The target is a helix-turn-helix domain-containing protein from Bacteroidales.

Target sequence: MAKKTLKRNQDGEKLRMYLLTLPLKDSSKMVVKLAEACKVPLHTVHNWRGGLCRIPELAKDKIEEVTGVKIFHSENLPPKSE

Starting minibinder sequence: MSELERRLLELNKEVDVFHELAYMIKQDDDFTKEDVVDKIRENMGEKGDEFIKSIPDNPTKKQAYELMNQQLPRLDKMEKELLKEIDAQ

Every structure and outcome here reflects a computed view of the interface, with nothing measured at the bench.

The first mutant carries E79Q, with the starting design as the baseline. E79, on binder helix 4, rests against target L42 and hydrogen bonds to H46. The predicted consequence is roughly preserved binding, and the baseline, which changes only when a mutant improves on it, stays. Q79 keeps both contacts, suggesting that the negative charge is dispensable here.

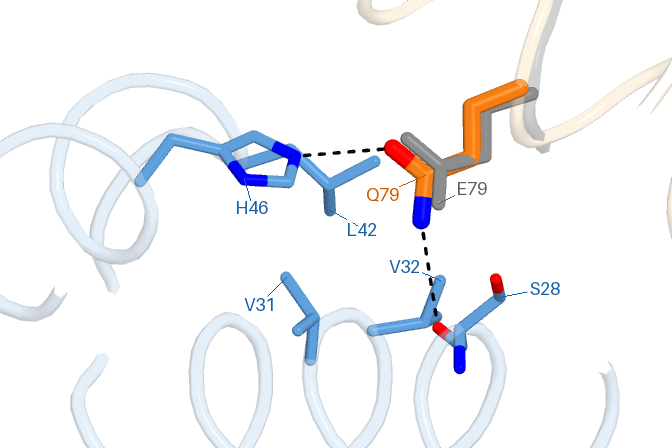
E79Q, with the old side chain in gray, the new one in orange, and target S28, V31, V32, L42 and H46 in blue. In every panel, a dashed line is a polar contact in that particular model; the description keeps to bonds found in a majority of the models.

D76V replaces a helix 4 aspartate that touches target L42 and H43 and hydrogen bonds to both the backbone and side chain of H43. Relative to the baseline, it is predicted to bind far worse. Valine touches target L42, H43 and H46, and neighboring contacts shift, but the likely cost is the loss of the hydrogen bonds.

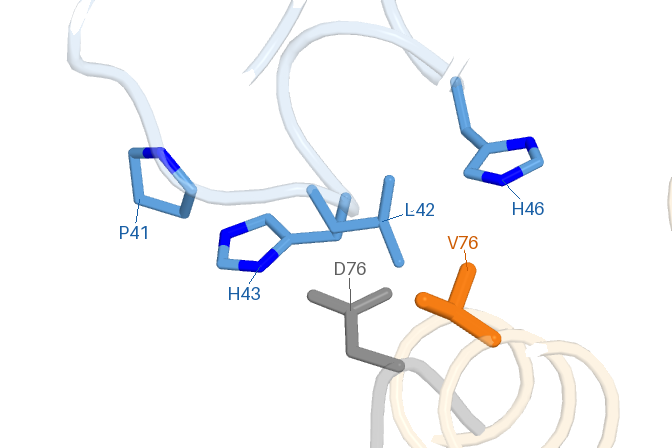
D76V beside target P41, L42, H43 and H46.

D76N turns the same aspartate, the partner of target H43, into an amide. This form of the binder is expected to grip the target far less tightly. It cannot be placed reliably, so its contacts are unknown. Since asparagine is nearly the same size, the charge or the paired acceptor oxygens of aspartate probably matter.

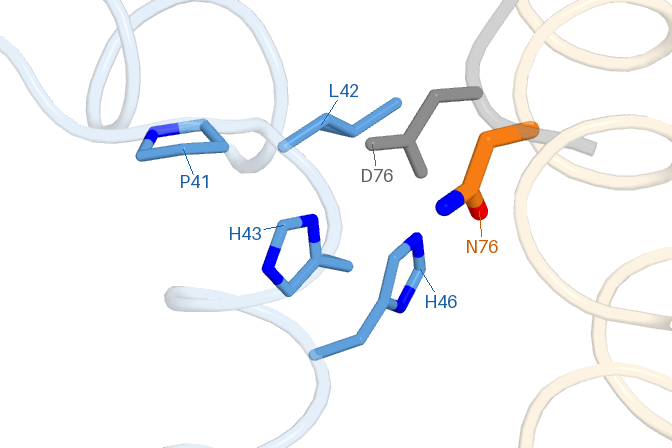
D76N with target P41, L42, H43 and H46.

V15Y enlarges a helix 1 residue that lies against target H46. The modelled result is little change in binding. Tyrosine touches target H43 as well as H46, but among other shifts, binder N12 loses its hydrogen bond to target S28 and binder D16 its salt bridge to target R49. Gains and losses may cancel.

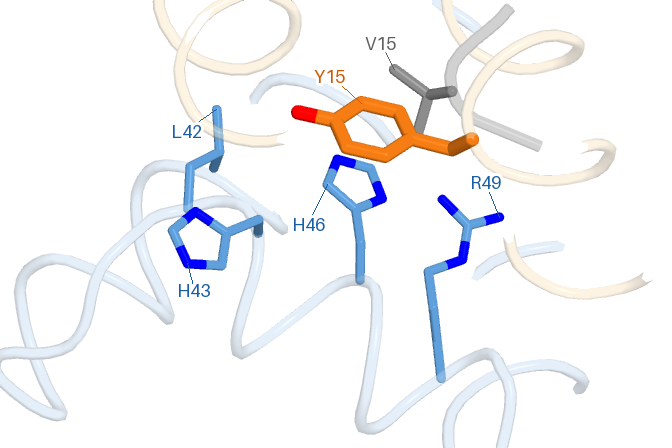
V15Y near target L42, H43, H46 and R49.

D76T puts a small hydroxyl-bearing residue where aspartate bonds to target H43. Compared with the baseline, it is predicted to bind worse. Threonine touches target L42, H43 and H46 without those hydrogen bonds, and binder H19 loses hold of target N47. A hydroxyl seems an inadequate stand-in for the carboxylate.

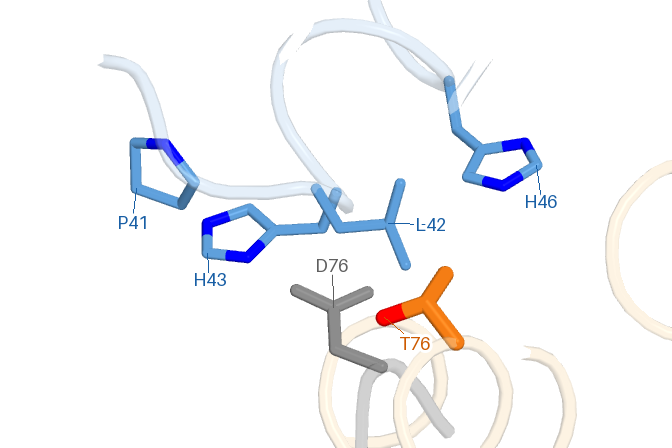
D76T facing target P41, L42, H43 and H46.

E5Q neutralizes a helix 1 glutamate that forms a salt bridge with target K25. The E5Q form is expected to hold the target about as tightly. Glutamine only grazes target L24, so the bridge apparently contributes little, as is common for charge pairs exposed to water.

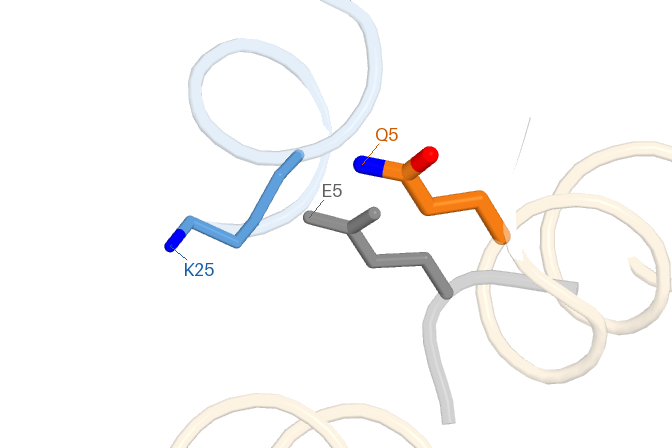
E5Q and target K25.

E79R reverses the charge of the residue that meets target L42 and H46. The computed consequence is greatly weakened binding, and no dependable bound arrangement emerges. Because neutral glutamine is tolerated, the trouble probably lies in arginine's positive charge or long, flexible shape.

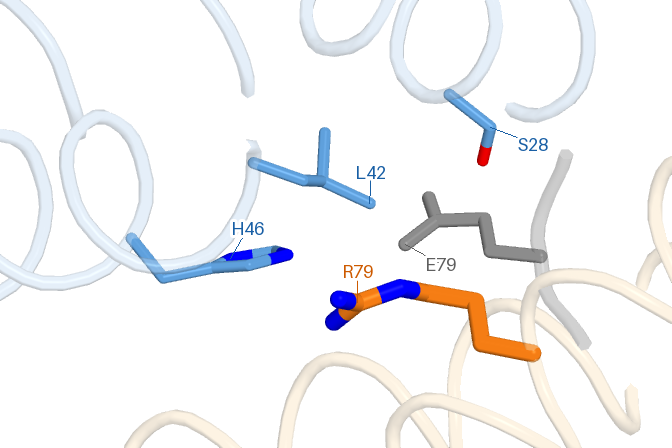
E79R alongside target S28, L42 and H46.

D76F sets an aromatic ring in place of the aspartate contacting target L42 and H43. Against the baseline, it is modelled as binding far worse. Its placement is uncertain, but phenylalanine cannot supply the hydrogen bonds and may also crowd the site.

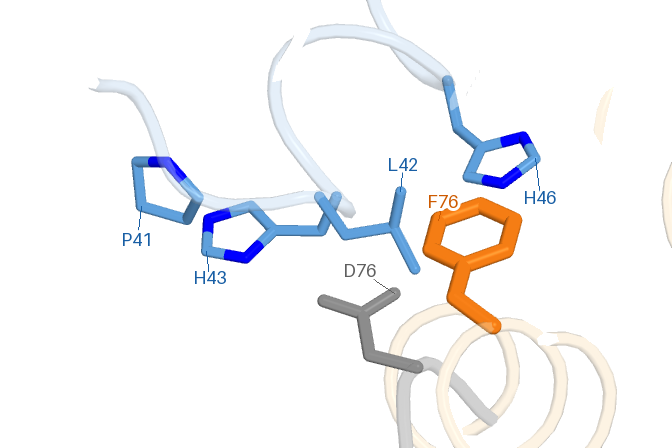
D76F next to target P41, L42, H43 and H46.

M24I alters a helix 1 methionine that has no consistent contact with the target. This version is predicted to grip about as firmly as the baseline. Isoleucine reaches target L6, while binder N12 loses its bond to target S28, and the exchange appears to bring no net benefit.

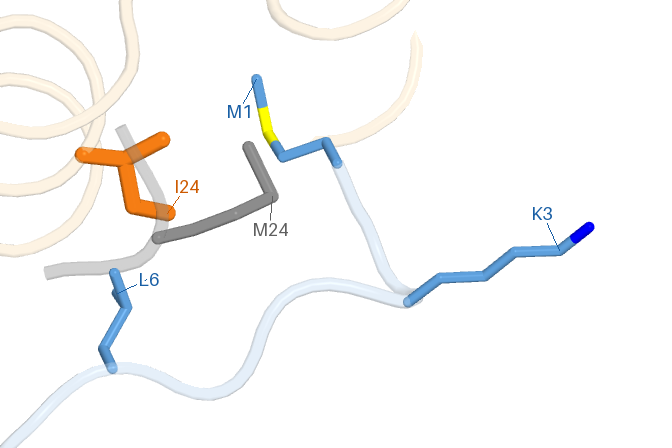
M24I with target M1, K3 and L6.

H19Y replaces a helix 1 histidine that sits against target H46 and N47 and hydrogen bonds to the latter. The predicted effect is weakened binding. Tyrosine touches target H46 and L52, and binder A22 and K26 also engage that leucine. These additions apparently cannot repay the lost bond to target N47.

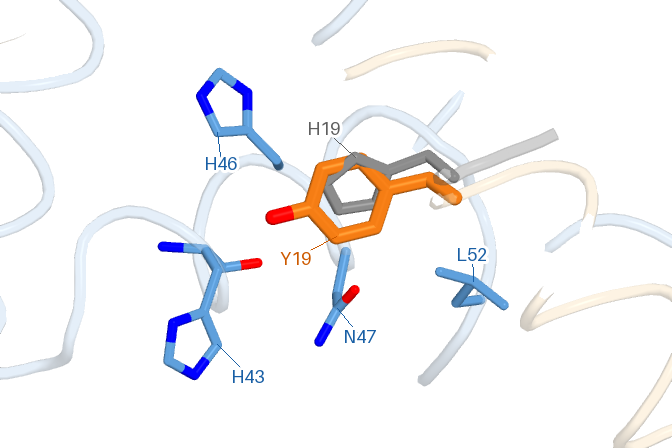
H19Y among target H43, H46, N47 and L52.

D76E lengthens the acid that bonds to target H43 by one carbon. Relative to the baseline, it is expected to bind far worse, and it yields no trustworthy complex. Charge alone seems insufficient: the carboxylate probably has to sit at aspartate's distance from the helix.

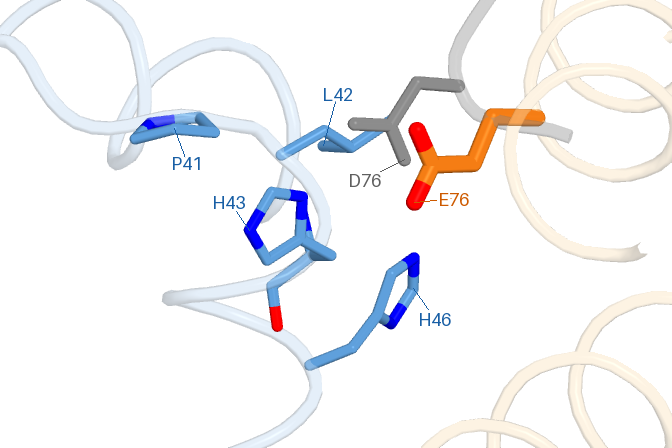
D76E near target P41, L42, H43 and H46.

D76M offers a flexible, nonpolar side chain where aspartate meets target L42 and H43. The D76M form is computed to hold the target far less tightly. No reliable contacts can be read, but flexibility appears to be no replacement for short-range hydrogen bonding.

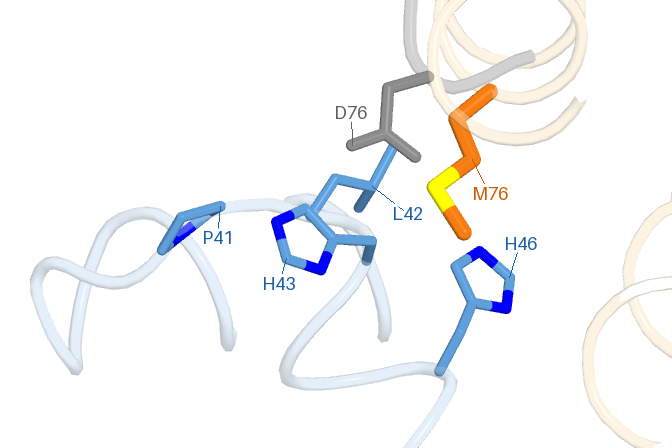
D76M alongside target P41, L42, H43 and H46.

E79L exchanges the glutamate that touches target L42 and bonds to H46 for a hydrophobic residue. The modelled consequence is weaker binding. Leucine only brushes those residues. Taken with E79Q, this suggests that the position needs to reach them and benefits from a polar tip.

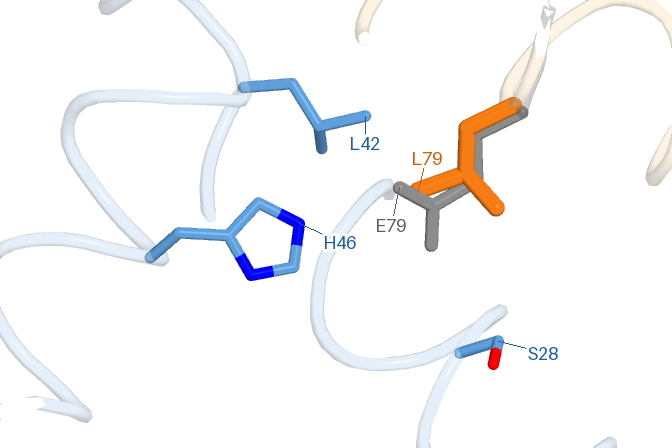
E79L beside target S28, L42 and H46.

L72K puts a positive charge on helix 4, where leucine leans on target H43. Relative to the baseline, it is predicted to bind far better, and this mutant becomes the new baseline. Lysine leans on the same histidine, so the contacts do not explain the gain. Possibly its hydrocarbon stem preserves the packing while its charged tip suits a watery edge of the interface.

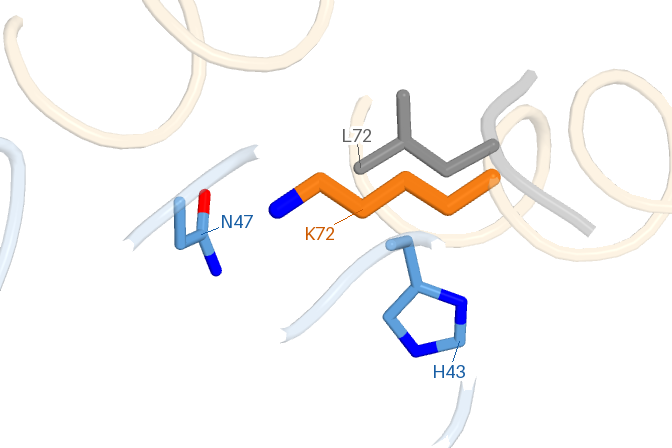
L72K with target H43 and N47.

H19E, made on the L72K baseline, replaces a histidine that now touches target H43 and H46 and still bonds to N47. This form is expected to grip less tightly. Glutamate merely skims target H43, H46, N47 and L52, and binder L9 parts from target L24. As with tyrosine, the missing bond to target N47 is a plausible cause.

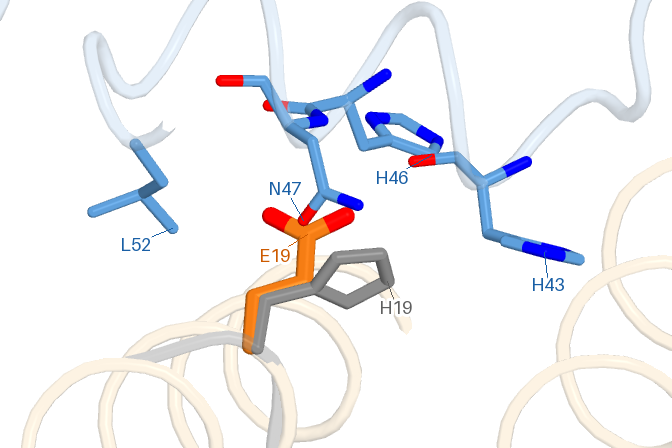
H19E facing target H43, H46, N47 and L52.

D28E extends a binder loop residue that hydrogen bonds to the backbone of target M1. The predicted outcome is essentially unchanged binding. Glutamate finds no lasting partner, which suggests that this bond to the end of the target chain is worth little.

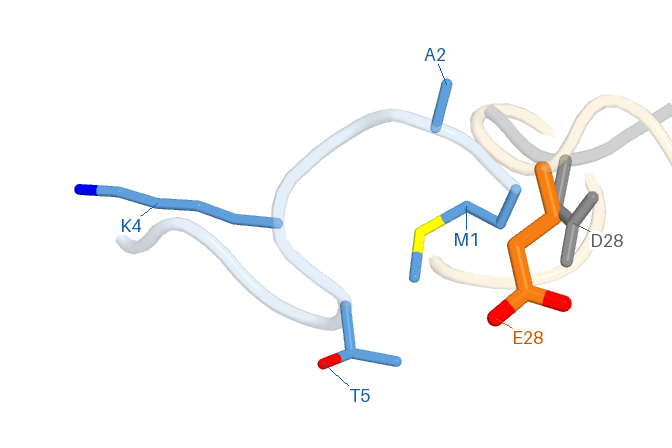
D28E near target M1, A2, K4 and T5.

D28L swaps that same aspartate, with its bond to target M1, for leucine. Compared with the baseline, it is computed to bind about equally well. Leucine settles against target K4 instead, so this loop position seems to accept quite different chemistries.

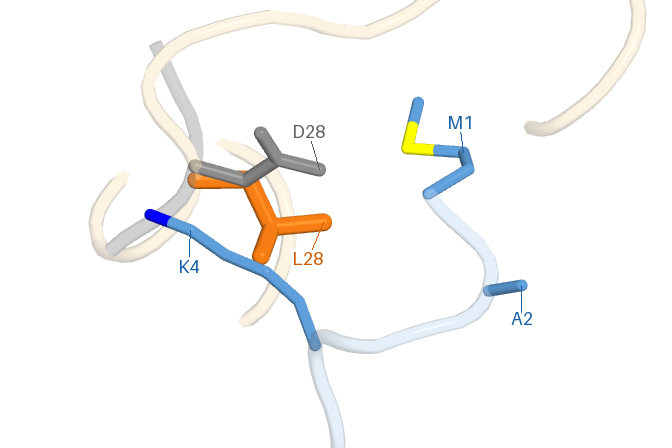
D28L next to target M1, A2 and K4.

E79Y brings a phenol ring to the position where glutamate touches target L42 and bonds to H46. The E79Y form is predicted to grip the target more tightly, and the baseline becomes L72K/E79Y. Tyrosine lies against target S28, V32, L42 and H46 and hydrogen bonds to S28. Its ring probably covers this partly hydrophobic patch more fully than leucine can, while its hydroxyl retains a polar anchor.

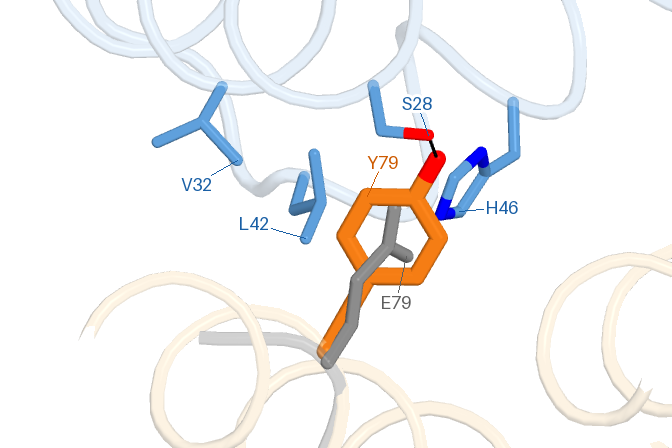
E79Y among target S28, V32, L42 and H46.

V15A shortens the helix 1 valine that rests on target H46. The expected consequence is much weaker binding than that of L72K/E79Y. Alanine still touches target H46, but amid other rearrangements, binder H19 loses its bond to target N47 and binder L9 leaves target L24. Since tyrosine is tolerated in the starting design, the position may need at least valine's bulk to seat the helix.

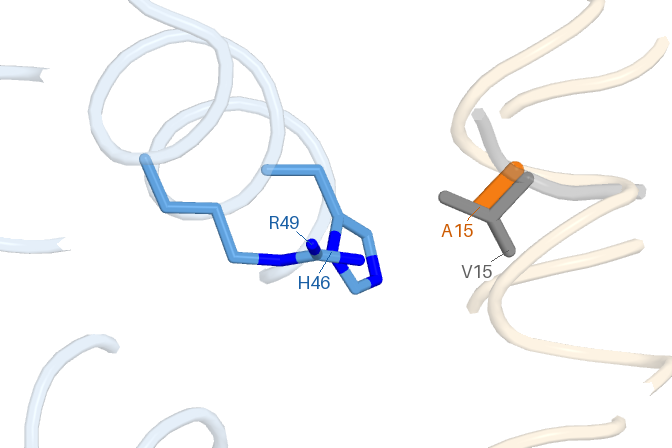
V15A beside target H46 and R49.

The best design of the series is L72K/E79Y, which has a confidently modelled interface and is predicted to bind far better than the start.

Final sequence: MSELERRLLELNKEVDVFHELAYMIKQDDDFTKEDVVDKIRENMGEKGDEFIKSIPDNPTKKQAYELMNQQKPRLDKMYKELLKEIDAQ

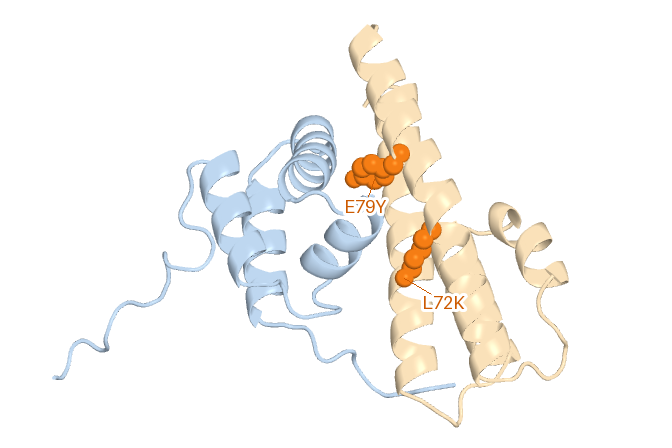
The whole final complex, with the target in pale blue, the binder in pale orange, and the L72K and E79Y side chains as orange spheres.

The predictions favor a binder whose helices 1 and 4 close around target L42, H43, H46 and N47. On helix 4, they call for aspartate at 76 to hydrogen bond to target H43, and even asparagine and glutamate fall well short. They prefer lysine to leucine at 72, for reasons the contacts leave open. At 79 they favor tyrosine, which combines packing with a bond to target S28, while glutamate and glutamine are serviceable. On helix 1, they favor histidine at 19, bonded to target N47, and at least the bulk of valine at 15.

Binder positions 5, 24 and 28 tolerate the substitutions tried but gain nothing evident from them. The changes the predictions advise against are replacing D76, putting arginine or leucine at 79, trading H19 for tyrosine or glutamate, and shrinking V15 to alanine.